Interface mutations in a minibinder against a DUF7674 domain-containing protein

The binder covered a largely helical surface of a DUF7674 domain-containing protein from Actinomycetes, where small and hydrophobic side chains lay among several acidic ones. The 77-residue minibinder met it mainly through helix 1, helix 4 and the loop preceding helix 4.

Target sequence: MIISRAPVGAPSWWPDLLRGNGILADRDGRELAAWTALAGPAAEFPLALRLAALARALAAHLSEVDVEHRRRLFEILERVFVTGSEYDAAAVATGFFEALLNAWDRGFPLRAVWSQLGPESRAYCLAWNELSGMDSPEWMYEGDVGR

Starting binder sequence: MSEREKVVLAHLQVALDMASSEEQKELIESAIEFYKENGLIEVPPENAKIIKEAIDDLKENGFERSADMIEALVKVV

All structures and effects on binding came from computation, not experiment. Each candidate was made from, and compared with, the best binder so far, termed the template.

The predicted effect of A10Y on binding was neutral. In helix 1, alanine had only grazed target Ala90 and Thr94, whereas tyrosine lay against target Met1, Ala89, Ala90 and Ala93. The added packing brought no evident benefit, and the template was kept.

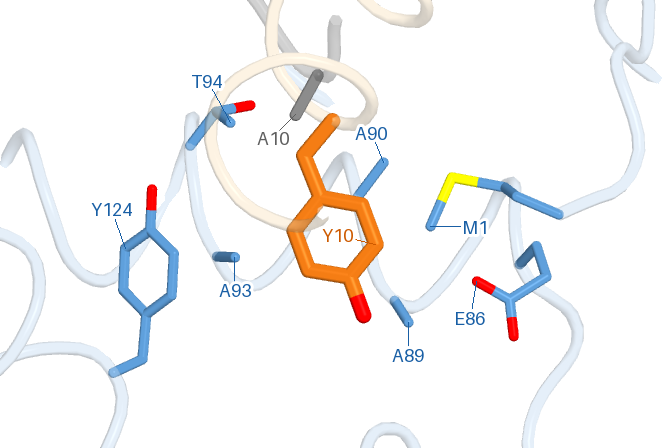
A10Y near target Ala89, Ala90 and Ala93, with the old side chain gray, the new one orange and target residues blue. In every panel, a dashed line is a polar contact in that particular model; the description keeps to bonds found in a majority of the models.

The H11A candidate greatly improved predicted binding and became the template. His11 in binder helix 1 had contacted target Thr94 and Trp128 and hydrogen-bonded to target Glu98; alanine merely brushed Thr94. Binder Glu3 and Lys6, however, gained packing against target Tyr124, suggesting that removing bulk let the helix settle more favorably.

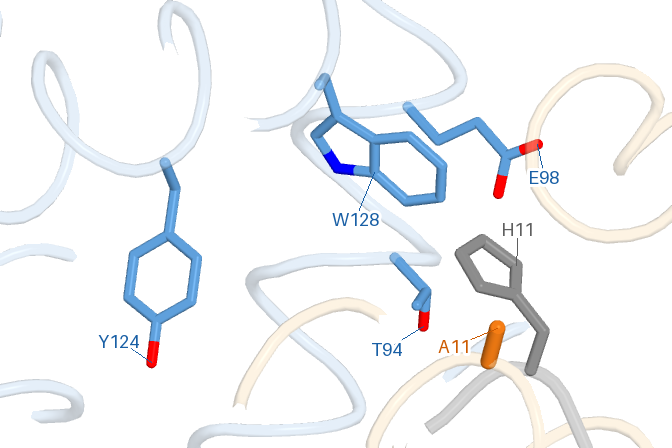
H11A beside target Thr94, Glu98 and Trp128.

When introduced into this template, M69E impaired modelled binding and was not kept. The helix 4 methionine had rested on target Trp128 and Leu131, while glutamate retained only Leu131. A carboxylate probably suited this hydrophobic patch poorly.

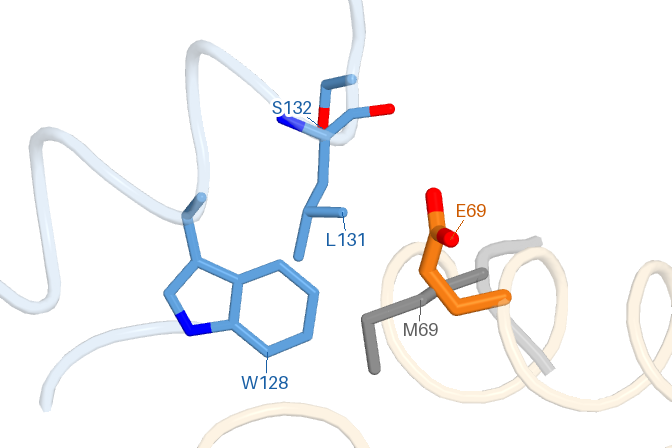
M69E with target Trp128 and Leu131.

In terms of predicted binding, R65K+S66T was neither a gain nor a loss, and the template stood. In helix 4, lysine still touched target Trp128 but lacked arginine's salt bridge to target Asp105. Threonine preserved a side-chain hydrogen bond to target Glu98 and added contact with target Thr94, so gains and losses may have cancelled.

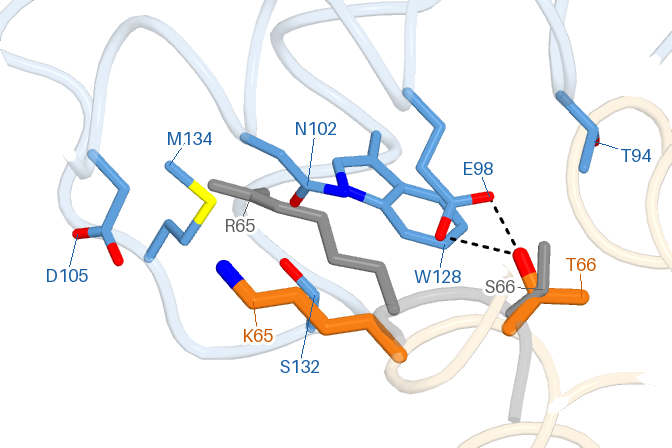
R65K+S66T among target Thr94, Glu98, Asp105 and Trp128.

The computed effect of Q13E+F63Y on binding was strongly negative. Binder Gln13 in helix 1 had hydrogen-bonded to the backbone of target Ser4, and Phe63 in the binder loop had nestled among target Ala48, Leu49, Ala52, Gly95 and Glu98. The candidate could not be placed reliably on the target, and the loss could not be assigned to either mutation.

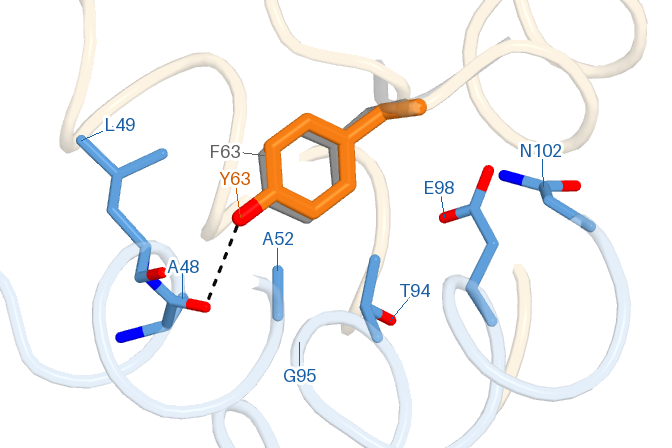
The F63Y mutation near target Ala48, Leu49 and Gly95.

Relative to the template, E29M did essentially nothing to predicted binding and was not adopted. The helix 2 glutamate lost its salt bridge to target Arg5, as did binder Glu22, and methionine scarcely reached target Ile3. These charge pairs apparently contributed little.

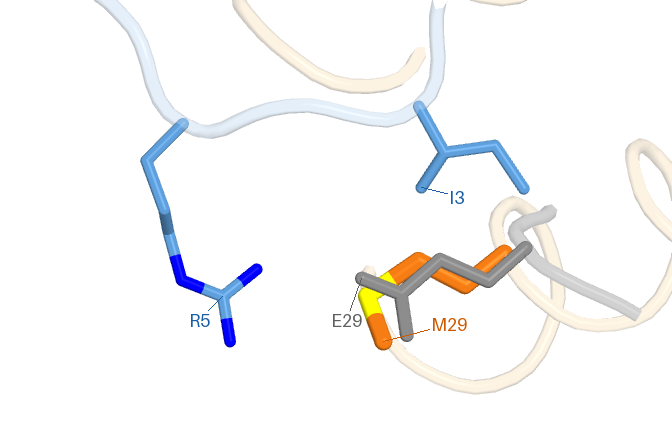
E29M beside target Ile3 and Arg5.

Introducing D17Y severely impaired modelled binding. The helix 1 aspartate had hydrogen-bonded to target Tyr87; tyrosine instead lay against target Arg5, Ala6 and Tyr87. Binder Gln13 also lost its bond to target Ser4, so the larger ring may have disturbed neighboring polar contacts.

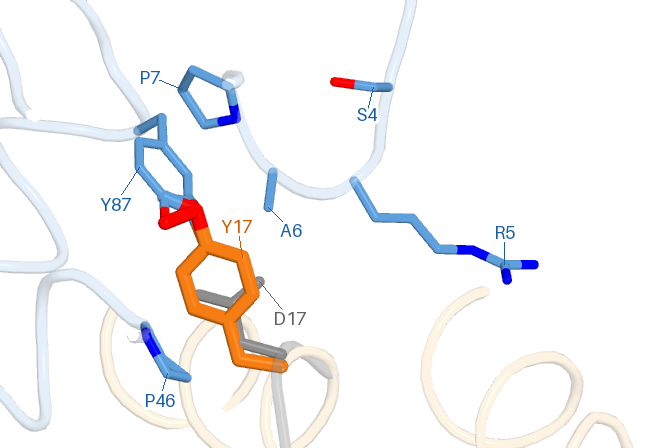
D17Y with target Arg5, Ala6 and Tyr87.

In terms of expected binding, L9Y+A10Y was an improvement, and it became the template. In helix 1, Leu9 had made no consistent contact, whereas Tyr9 packed against and hydrogen-bonded to target Glu86. Binder Tyr10 extended alanine's contact with target Ala90 to Phe81, Ala89 and Ala93, and the binder backbone at positions 10 and 11 bonded to target Thr94. Neither mutation could take sole credit, since A10Y had been tested alone only with binder His11 present.

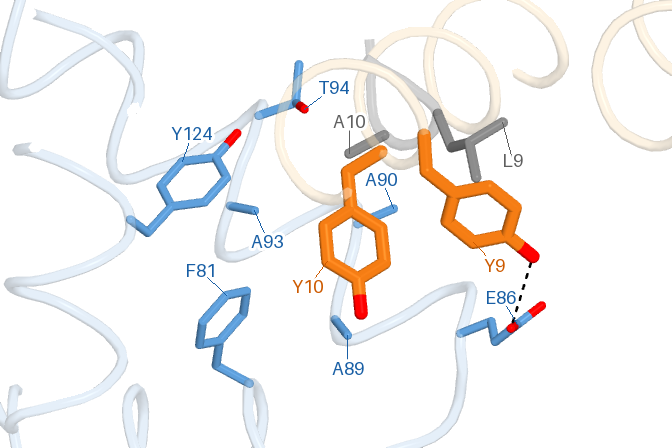
L9Y+A10Y near target Phe81, Glu86, Ala90 and Thr94.

The predicted effect of the reversion A11H was strongly negative. Histidine regained its hydrogen bond to target Glu98, but the backbone bonds from binder positions 10 and 11 to target Thr94 disappeared, as did the bond from binder Tyr9 to target Glu86. This again suggested that close approach of helix 1 required a small residue here.

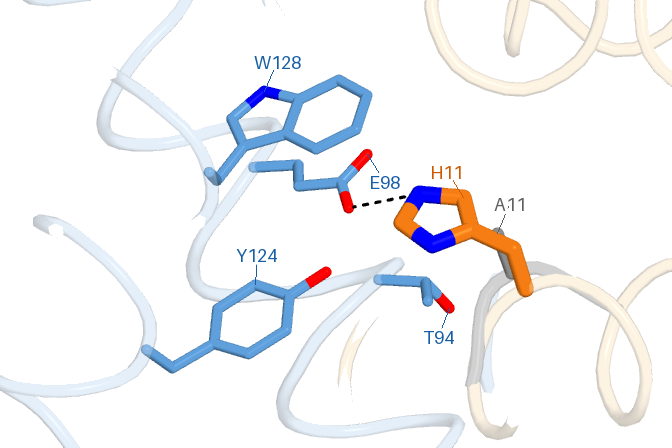
A11H beside target Thr94, Glu98 and Trp128.

The S66L candidate greatly reduced computed binding. In helix 4, leucine kept the backbone hydrogen bond to target Glu98 and touched target Thr94, but could not replace the bond from serine's hydroxyl to Glu98. Binder Tyr10 also lost its bond to Thr94, so both lost polarity and added bulk may have mattered.

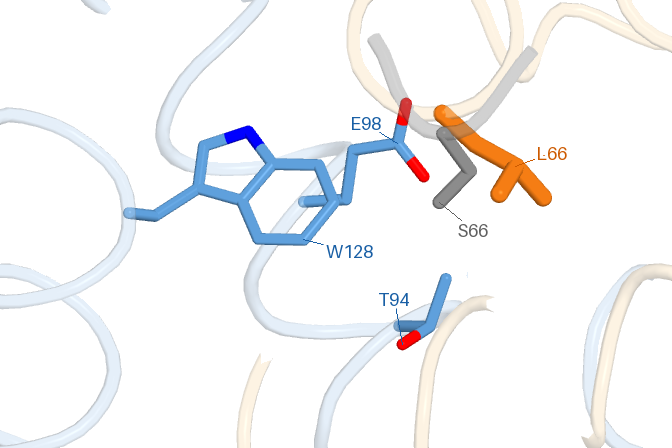
S66L with target Thr94, Glu98 and Trp128.

When placed in the template, Y10L impaired predicted binding. Leucine retained contact with target Phe81, Ala90 and Ala93 and the backbone bond to target Thr94, but no longer reached target Ala89. The broader aromatic ring probably covered this alanine-rich surface better.

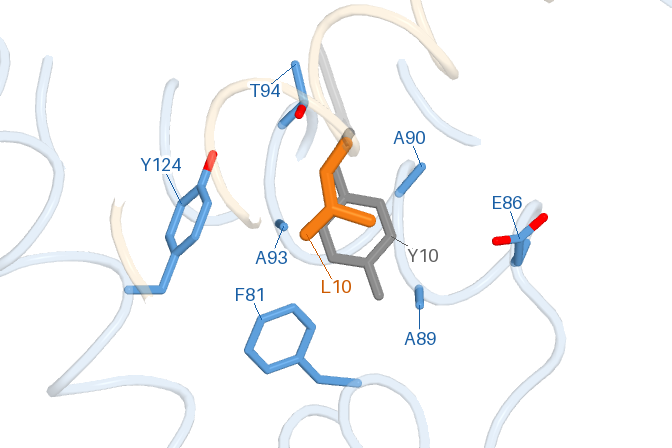
Y10L among target Phe81, Ala89, Ala90 and Ala93.

For modelled binding, A11Y was a large step backward. Binder Ala11 had sat close enough for its backbone to bond to target Thr94, whereas the tyrosine candidate gave no dependable bound structure. Its contacts were thus unknown, although crowding would fit the results with histidine.

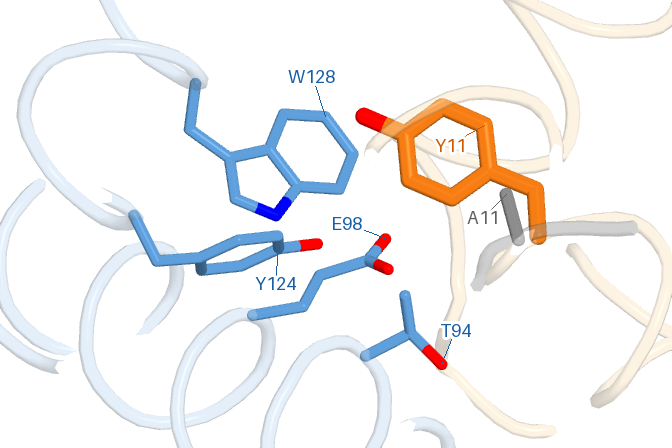
A11Y near target Thr94, Glu98 and Trp128.

The effect of M18V+F63K on binding was predicted to be strongly negative. In helix 1, valine kept methionine's contact with target Leu49 but lost target Pro46. In the loop, lysine exchanged phenylalanine's packing against target Ala48 and Leu49 for a salt bridge to target Glu98 and bonds to the target backbone at Thr94 and Gly95. The polar gains apparently could not offset the lost hydrophobic cover, though the mutations were not tested separately.

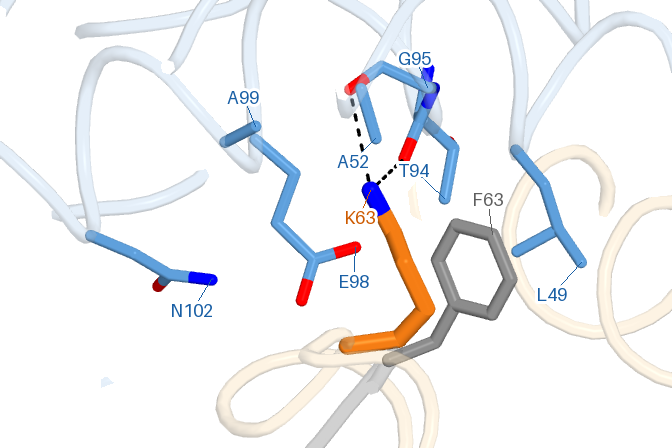
The F63K mutation with target Leu49, Thr94, Gly95 and Glu98.

Relative to the template, S66A+M69I reduced expected binding. In helix 4, alanine kept only the backbone bond to target Glu98, while isoleucine added target Leu131 to methionine's contact with target Trp128. The missing hydroxyl was a plausible cause, but the branched isoleucine could also have contributed.

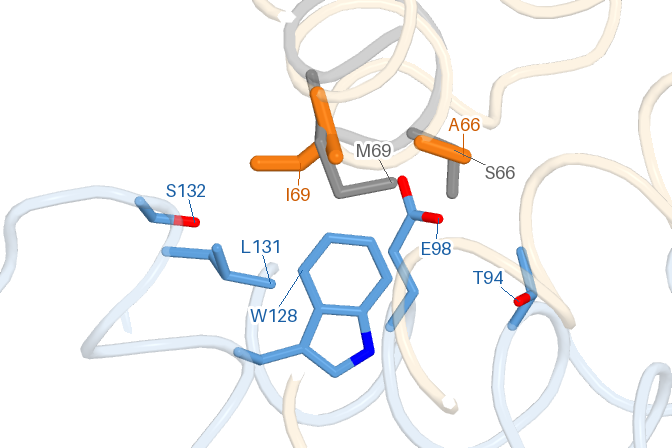
S66A+M69I beside target Glu98, Trp128 and Leu131.

When introduced alone, F63Y severely impaired predicted binding. Tyrosine retained the loop's contacts with target Ala48, Leu49, Thr94 and Glu98 and added hydrogen bonds to the backbone of the first two. These contacts did not explain the loss; burying a hydroxyl in a snug site may have been costly.

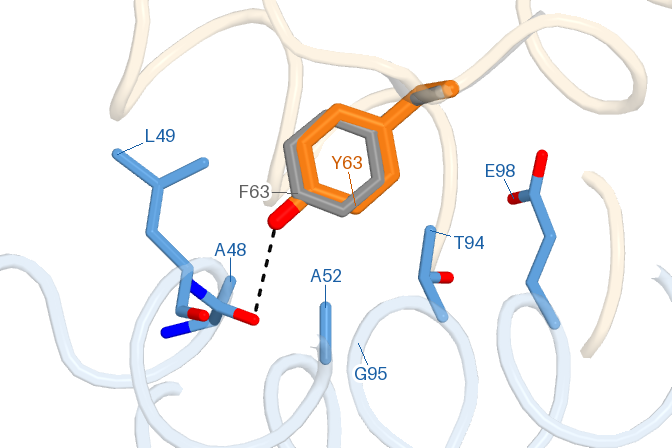
F63Y among target Ala48, Leu49, Thr94 and Glu98.

In terms of computed binding, Y10I+R65L was a major step backward. It removed both the helix 1 ring that covered target Ala89 and its neighbors and the helix 4 arginine that bonded to target Asn102 and Asp105. No reliable binding arrangement emerged, leaving each mutation's share unresolved.

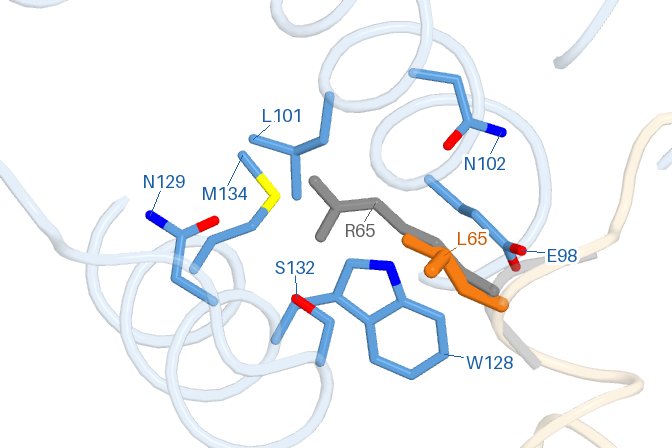
The R65L mutation near target Glu98, Leu101, Asn102 and Trp128.

The predicted effect of V7I was neutral, and the template was retained. Both side chains in helix 1 touched target Tyr124, Ala127, Trp128 and Leu131, a hydrophobic patch that seemed to accept the extra carbon without benefit.

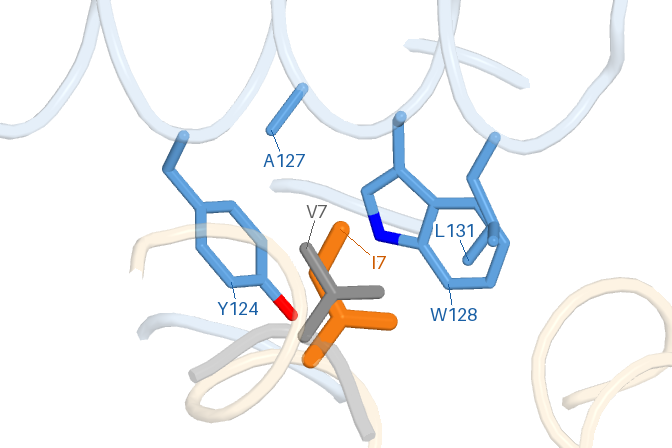
V7I with target Tyr124, Ala127, Trp128 and Leu131.

The best design overall carried L9Y+A10Y+H11A. It was predicted to bind far better than the starting binder, and its interface was modelled with confidence.

Final binder sequence: MSEREKVVYYALQVALDMASSEEQKELIESAIEFYKENGLIEVPPENAKIIKEAIDDLKENGFERSADMIEALVKVV

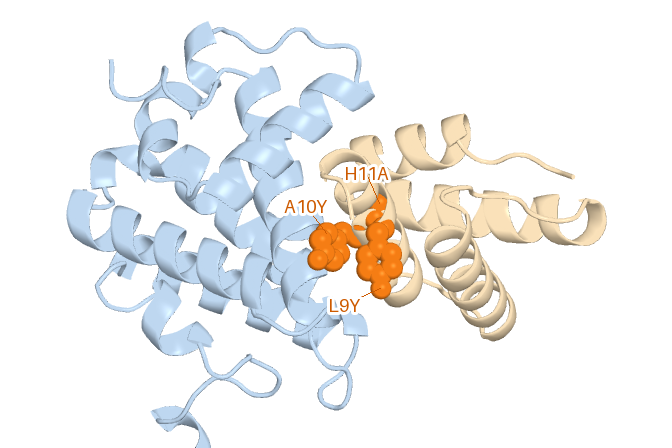
The final complex, with the target pale blue, the binder pale orange and the side chains of L9Y+A10Y+H11A as orange spheres.

Overall, the predictions favored a binder whose helix 1 lay close against target Thr94, with a small alanine at position 11. They favored tyrosines at binder positions 9 and 10 as a pair, one reaching target Glu86 and the other covering the target's alanine-rich patch beside Phe81. Valine or isoleucine at position 7 and methionine at position 69 suited the hydrophobic surface around target Trp128, while phenylalanine at position 63 suited target Ala48 and Leu49. Target Glu98 was held by the binder backbone at positions 64 to 66 and by a small hydroxyl side chain at 66. Binder Arg65 paired with target Asp105, although lysine was tolerated alongside threonine at 66.

The predictions disfavored bulky rings at binder position 11, tyrosine at 17 or 63, leucine at 10 or 66, and glutamate at 69. On this surface, close fit and hydrophobic cover appeared to matter more than added polar contacts.